# Substitutions in a minibinder against a DUF2299 protein

The target is a DUF2299 domain-containing protein from Methanobrevibacter.

Target sequence: MIDESKIIKWLTDEGLLNKKIQDQNANFHYIINYPQDHMMDLIQPVGKEDMILIGCATEIAEEQKNMISQSSKQIKENFIWAMRFTLNQFLVDFELEHPDNELNRFLITDEIFEDGLTKNELIHTIKRIYKSKLQCLWLIDKTFSSTSIDLNDFDNQ

Starting binder sequence: SSEENRSMKAILNFIEYLGTVLALREARRAGASQKRIESFEKKIAGLREWFVKTGSLTEEELDEPMR

Computed backbone of the complex, before any changes:
């Protein structure tokens, strides 16, 4: 049996607890912060009393979507594969939304089962989800800033 | 079970809802185009309608993360 009060204590002690959500689809549902002001969900779904689920969804910024749409087919395809390889290495669950290979948003989730639930595993799972998101954001910046038209380069010639 | 599947769908939809609310906040702060802001507002409205229509969450429960 997962002990909700231990989870609350661990989150509170580390300053990660934001608020509790009343959610009829969950035995308990919390919004947590990691890092400061970055919100994620921590949930025990009804019917899944032996685990908790942690996750967040990310929308691609308008500027980055524009850069992606202007990229070649090969760059778009390679980028979606780079996203898959990046996320798979973090051992998180993920879903990419990429109509026509143009990344629109992505979801990252992970589970902690009762027999692995410790303070250390909780904090590490929260960090791993955020760090996997952060590496995806860096990958977006690195991939598309170098393939964009850079008017400053033309001006500085 | 089908009840567990519906509950999991609602949970995943809430994660999407929270992500979209945060994206709207950032878009407004950053001065994104009105078209982009309206697309997020429409997506949020659709998710809120889905939750209320299915009885999964109330308007009050959906308002908490927007505070």
């Amino acid at each position: 049996m997962i002990d909700e009060s231990k989870i609350i204590k661990w989150l509170t002690d580390e300053g990660l607890l934001n608020k509790k959500i009343q959610d009829q689809n969950a035995n308990f549902h919390y919004i947590i912060n990691y890092p400061q002001d970055h919100m994620m969900d921590l949930i025990q779904p009804v019917g899944k009393e032996d685990m908790i689920l942690i996750g967040c969804a990310t929308e691609i910024a308008e500027e980055q979507k524009n850069m992606i749409s202007q990229s070649s087919k090969q760059i778009k395809e390679n980028f979606i594969w780079a996203m898959r390889f990046t996320l798979n290495q973090f051992l998180v669950d993920f879903e990419l939304e990429h109509p026509d290979n143009e990344l629109n948003r992505f979801l990252i989730t992970d589970e902690i089962f009762e027999d692995g639930l410790t303070k250390n595993e909780l904090i590490h799972t929260i960090k791993r989800i955020y760090k996997s998101k952060l590496q995806c954001l860096w990958l977006i910046d690195k991939t598309f800033s170098s393939t964009s038209i850079d008017l400053n380069d033309f001006d500085n010639q | 079970s089908s009840e567990e599947n519906r509950s999991m769908k609602a949970i995943l939809n809430f994660i999407e809802y929270l992500g979209t609310v945060l994206a709207l906040r950032e878009a407004r702060r950053a001065g994104a185009s009105q078209k982009r802001i309206e697309s997020f507002e429409k997506k949020i409205a659709g998710l809120r309608e889905w939750f209320v229509k299915t009885g999964s969450l109330t308007e009050e429960e959906l308002d908490e993360p927007m505070r």

Every structure and binding outcome here is computed, not measured.

## Trial 1: Leu57Tyr

Scoring Leu57Tyr suggests essentially unchanged binding to the target. Leu57, in a binder loop, rests against target Asp23. Tyrosine adds a hydroxyl group and both touches and hydrogen-bonds to target Asp23 and Asn25, while binder Glu61 reaches target Gln24. However, Ala10, Leu18 and Ala23 in the binder's first helix lose contacts, which may cancel the gain. The starting design remains the running best.

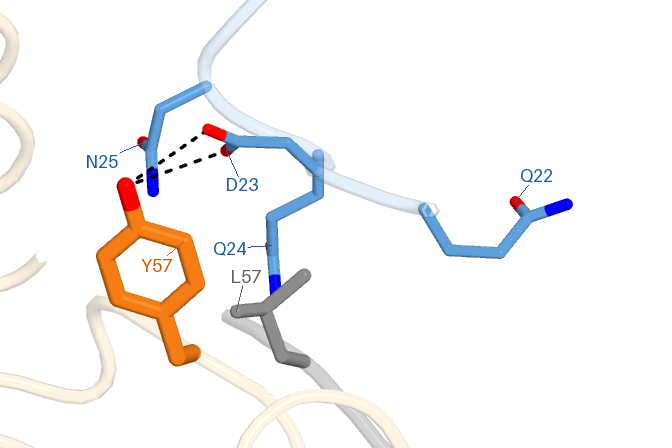
Leu57Tyr beside target Gln22, Asp23, Gln24 and Asn25, with the old side chain gray, the new one orange and target residues blue. These views use one predicted model apiece and draw its polar contacts as dashes; some don't hold up in repeat predictions, and the text doesn't count them.

## Trial 2: Ala10Trp

The Ala10Trp variant is predicted to leave this binder far less able to bind the target. Ala10, in the first helix, lies against target Asn25. With tryptophan the complex cannot be modelled reliably, perhaps because the large ring does not fit where a methyl group does.

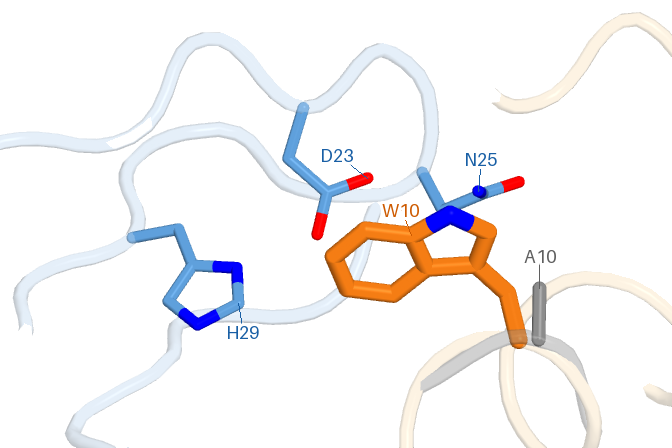
Ala10Trp laid onto the earlier pose, near target Asp23, Asn25 and His29.

## Trial 3: Phe14Glu

The Phe14Glu variant is expected to form a much weaker complex than the running best. Phe14, a helical turn further on, covers target His29 and Asp41, both in strands. The variant has no dependable binding position. Glutamate probably costs twice, removing the aromatic surface and bringing negative charge toward that aspartate.

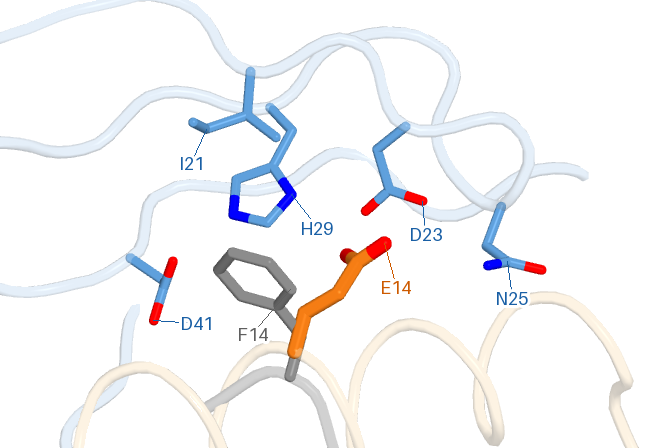
Phe14Glu laid onto the earlier pose, among target Ile21, Asp23, His29 and Asp41.

## Trial 4: Ser33Lys

The computation for Ser33Lys suggests far poorer binding. Ser33, in a binder loop, hydrogen-bonds to target Glu62 through both backbone and side chain. Lysine might seem a natural partner for glutamate, yet no convincing complex emerges. The loop may depend on serine's short reach.

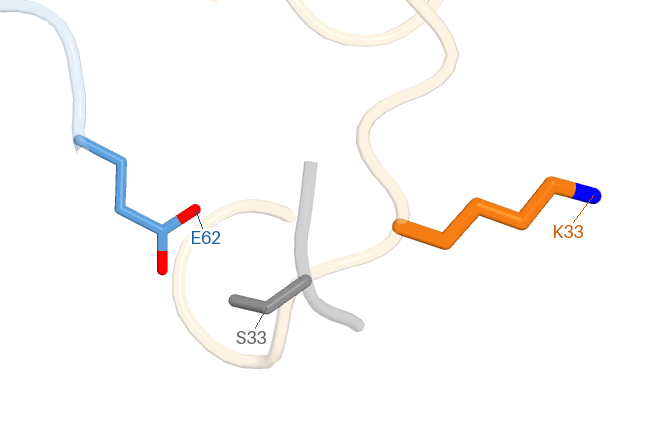
Ser33Lys laid onto the earlier pose, beside target Glu62.

## Trial 5: Ile15Gln

Ile15Gln is predicted to leave the binder much less able to bind. From the first helix, Ile15 presses into the target's strands at Asp41, Ile43, Cys56 and Leu107. The glutamine variant cannot be placed with confidence, plausibly because its amide would shed water to enter a largely nonpolar patch.

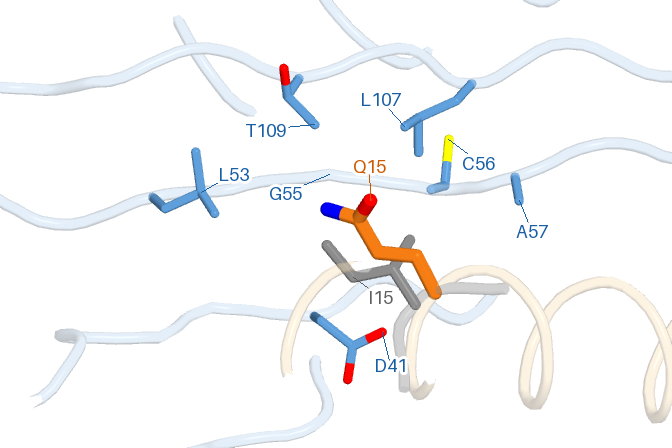
Ile15Gln laid onto the earlier pose, near target Asp41, Cys56 and Leu107.

## Trial 6: Ile15Leu

The modelled Ile15Leu complex is less tight than that of the running best. Leucine keeps target Asp41 and Leu107 and reaches Gly55, but gives up Ile43 and Cys56. Farther off, binder Ser33 and Arg36 also lose contacts. Since leucine and isoleucine are hydrophobic isomers, the shape of the side chain appears to matter here.

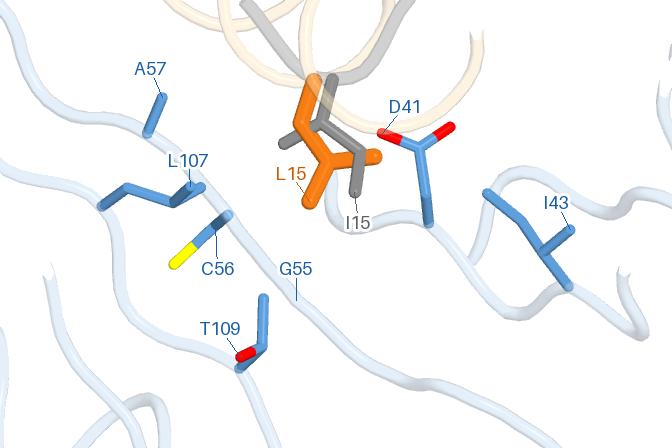
Ile15Leu among target Asp41, Ile43, Gly55, Cys56 and Leu107.

## Trial 7: Arg25Tyr

Scoring Arg25Tyr predicts poorer binding. Neither arginine nor tyrosine holds a steady contact with the target from this position late in the first helix, so the contacts do not explain the result.

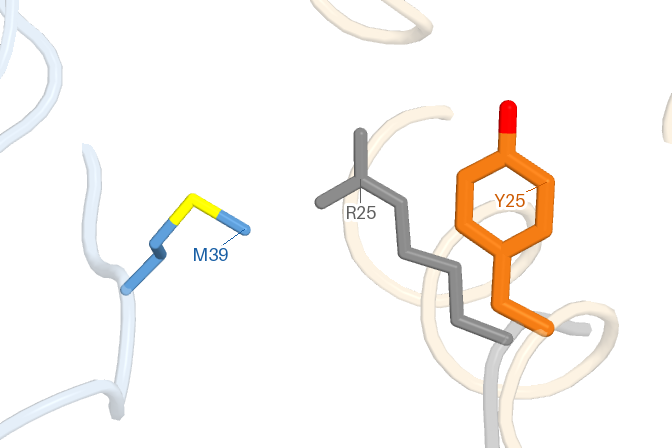
Arg25Tyr shown with target Met39.

## Trial 8: Ile15Tyr

The Ile15Tyr variant is expected to be far less able to bind. Isoleucine's fit against the target's strands gives way to an uncertain placement of the binder. A rigid ring with a polar tip is probably too large for the space between target Ile43 and Leu107.

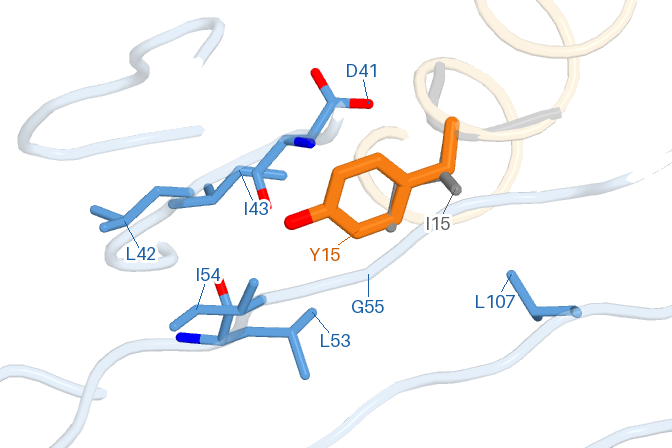
Ile15Tyr laid onto the earlier pose, near target Asp41, Ile43, Gly55 and Leu107.

## Trial 9: Ala10Tyr

The Ala10Tyr complex is computed to be much weaker than that of the running best. Alanine sits against target Asn25, whereas tyrosine, like tryptophan, yields no reliable arrangement. Together these variants suggest that position 10 has little room for a large ring.

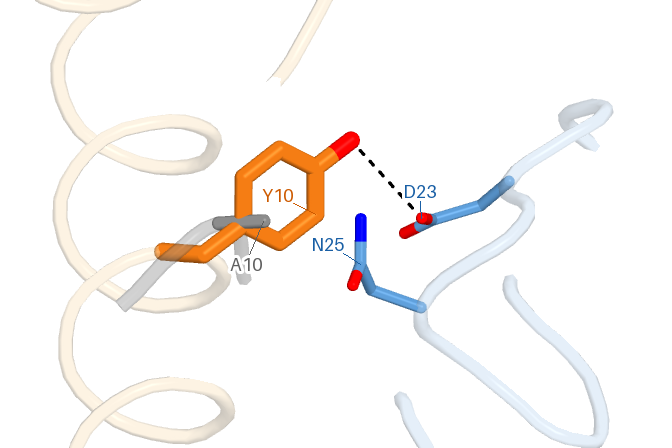
Ala10Tyr beside target Asp23 and Asn25.

## Trial 10: Glu4Thr

The prediction for Glu4Thr is far poorer binding. Glu4, near the start of the first helix, touches target Gly47, and with threonine the binder finds no well-defined position. That contact hardly explains so large a drop. Threonine's lower preference for helices may contribute, as may the loss of negative charge near target Lys48.

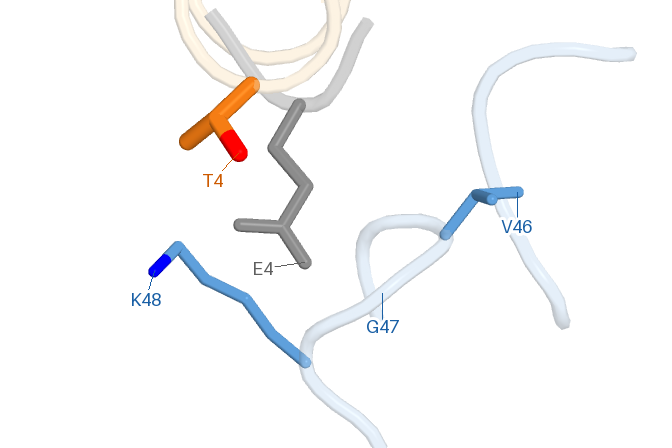
Glu4Thr laid onto the earlier pose, near target Val46, Gly47 and Lys48.

## Trial 11: Ile11Gln

Ile11Gln is predicted to leave the binder less able to bind. Ile11, in the first helix, contacts target Asn25, Ile43 and Pro45. Glutamine still touches Ile43 and Pro45, and hydrogen-bonds to target Asp23 and the Asn25 backbone. Elsewhere, binder Glu61 gains contacts while Met8 and Gly55 lose some. The new hydrogen bonds apparently do not repay the cost of setting an amide against nonpolar residues.

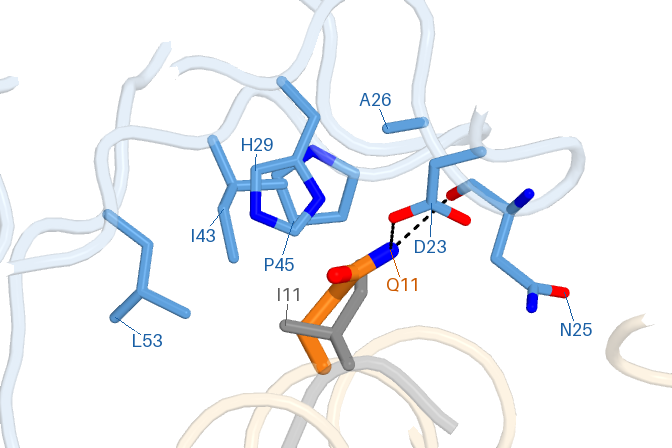
Ile11Gln among target Asp23, Asn25, Ile43 and Pro45.

## Trial 12: Gly19Glu

The Gly19Glu variant is modelled as binding much less tightly than the running best. Gly19, in the first helix, only grazes target Ala57 and Glu59, and glutamate gives no trustworthy complex. Glycine may allow a close approach that a long acidic side chain would spoil by crowding the strand and repelling Glu59.

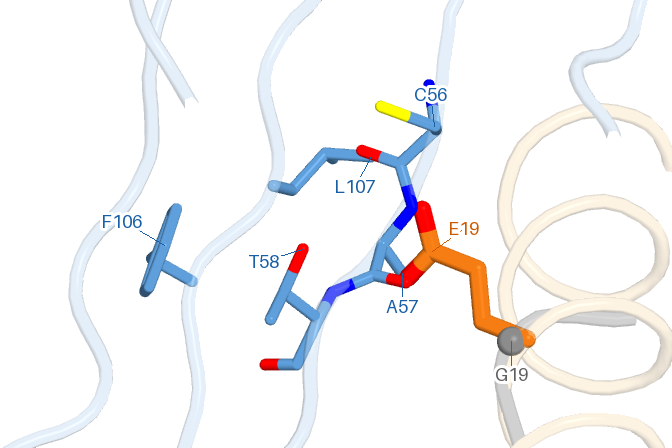
Gly19Glu laid onto the earlier pose, near target Cys56, Ala57, Thr58 and Leu107.

## Trial 13: Ser7Arg

Scoring Ser7Arg predicts better binding. Ser7, in the first helix, scarcely reaches target Asn25 and Val46, whereas arginine lies against Val46. Binder Pro65 also meets target Ile21, and binder Ala10 leaves Asn25. No new salt bridge appears, so the benefit may come from arginine's length more than its charge. Ser7Arg is carried forward as the running best.

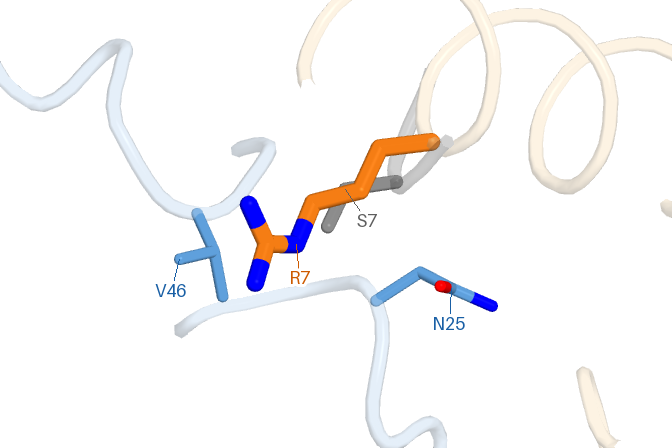
Ser7Arg beside target Asn25 and Val46.

## Trial 14: Glu64Met

Glu64Met is expected to leave the binder far less able to bind. Glu64, in the third helix, touches target Ile21 and makes a backbone hydrogen bond to target Lys19. Methionine could in principle do both, yet its complex cannot be modelled with confidence. Glutamate's charge, near that lysine, may be what is missed.

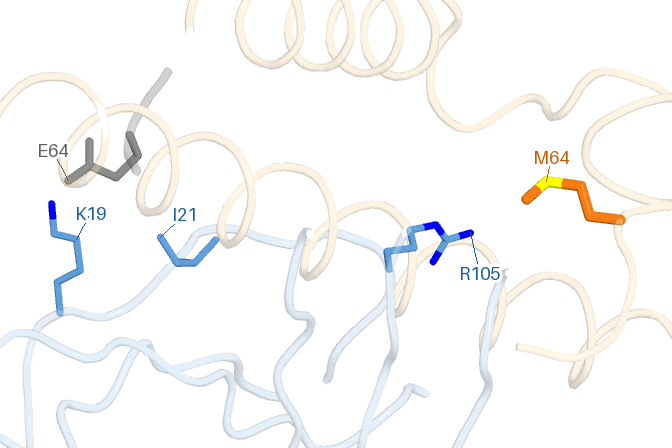
Glu64Met laid onto the earlier pose, with target Lys19, Ile21 and Arg105.

## Trial 15: Pro65Phe

The predicted Pro65Phe complex is less tight than that of the running best. Pro65, in the third helix, touches target Ile21, and phenylalanine extends this to Lys19 and Ile31. Meanwhile, binder Leu18 loses Ile31 and binder Glu64 loses its backbone bond to Lys19. The ring may merely displace existing contacts while giving up proline's rigidity.

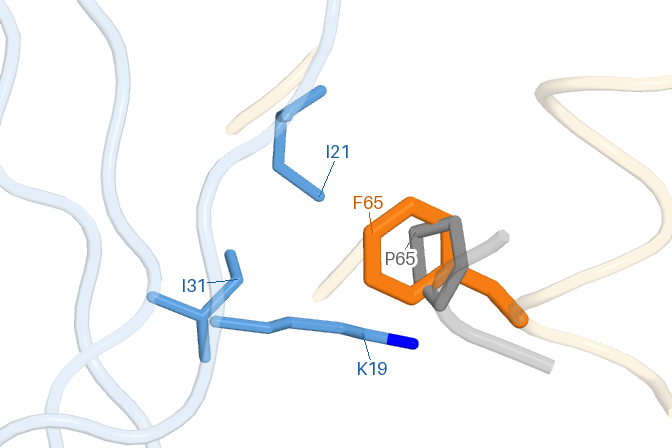
Pro65Phe beside target Lys19, Ile21 and Ile31.

## Trial 16: Ile15Tyr

With Arg7 present, the computation for Ile15Tyr again suggests far poorer binding. Ile15 now nestles against target Asp41, Ile43, Gly55, Cys56 and Leu107, and tyrosine again leaves the binder without a credible placement. The apparent size limit persists.

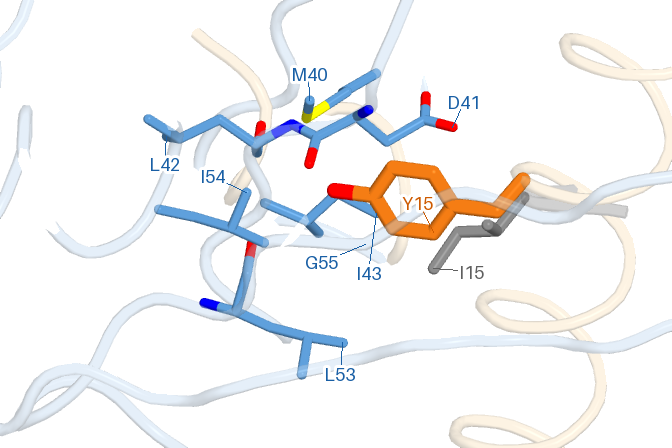
Ile15Tyr laid onto the earlier pose, near target Asp41, Ile43, Leu53 and Gly55.

## Trial 17: Leu57Tyr

Added to Ser7Arg, Leu57Tyr is predicted to leave the binder better able to bind. Leucine touches only target Asp23, while tyrosine again lies against and hydrogen-bonds to Asp23 and Asn25, which suits this polar loop. Binder Glu61 gains target Gln24, and binder Phe14 trades target Asp41 for Asp23. The links from binder Leu18 to target Ile31 and from binder Glu64 to target Lys19 are lost.

The same substitution is neutral in trial 1, so its value seems to depend on Arg7, though the contacts do not establish why. Ser7Arg+Leu57Tyr becomes the running best.

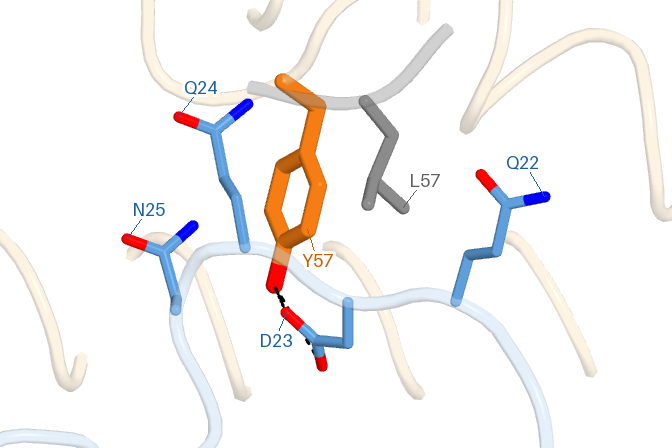
Leu57Tyr beside target Gln22, Asp23, Gln24 and Asn25.

## Trial 18: Leu22His

The Leu22His complex is computed to be tighter than that of the running best. Both side chains rest on target Met39 from the first helix, and binder Phe14 now also reaches target Ile21. A polar ring may suit a site near target Asp37, although no bond to that residue appears. Leu22His is carried forward.

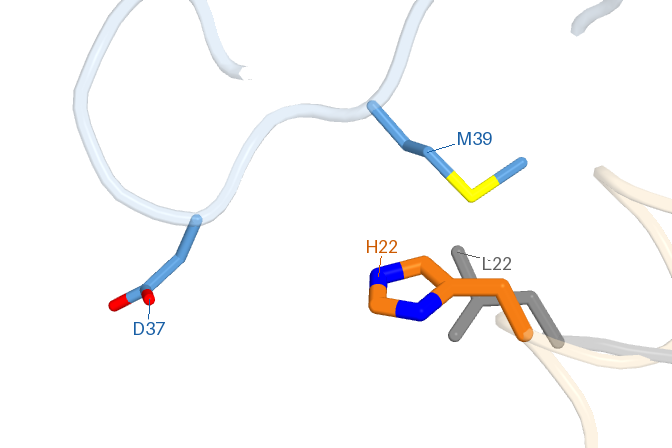
Leu22His beside target Asp37 and Met39.

## The overall best: Ser7Arg+Leu22His+Leu57Tyr

This variant ranks highest in the series and is predicted to bind far better than the starting design.

Final binder sequence: SSEENRRMKAILNFIEYLGTVHALREARRAGASQKRIESFEKKIAGLREWFVKTGSYTEEELDEPMR

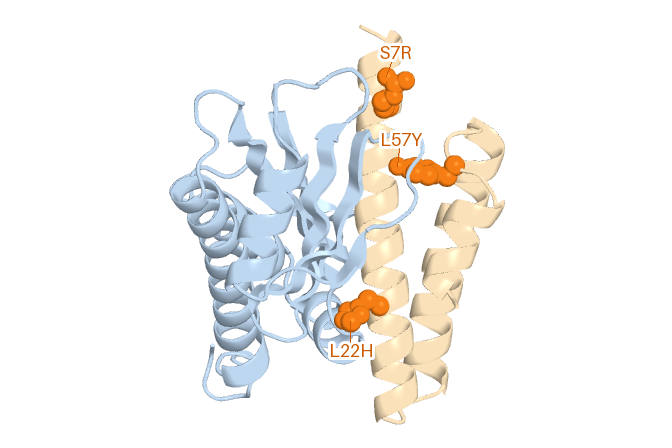
The whole final complex, with the target pale blue, the binder pale orange and the side chains of Arg7, His22 and Tyr57 as orange spheres.

## What this target wants from a binder

The predictions favor a first helix that lays closely fitted nonpolar side chains across the target's strands and adjoining loops. Binder Ile11 meets target Ile43 and Pro45, Phe14 meets target Ile21, Asp23 and His29, and Ile15 meets target Asp41, Ile43, Gly55 and Cys56. Around this core they favor small residues at binder positions 10 and 19, a long arginine at 7 reaching target Val46, and histidine at 22 against target Met39.

Polar contacts complete the modelled interface. Binder Tyr57, favored once Arg7 is present, joins Glu61 and Glu64 in hydrogen-bonding to the target loop from Gln22 to Asn25. Salt bridges link binder Glu16 to target Arg105 and binder Lys43 to target Glu59 and Glu97, although no trial tests them.

The predictions disfavor glutamine at binder positions 11 and 15, glutamate at 14 and 19, large rings at 10, 15 and 65, and even leucine in place of Ile15. They also favor keeping Glu4, Arg25, Ser33 and Glu64 over the replacements tried, so a position outside the core is not necessarily free to change.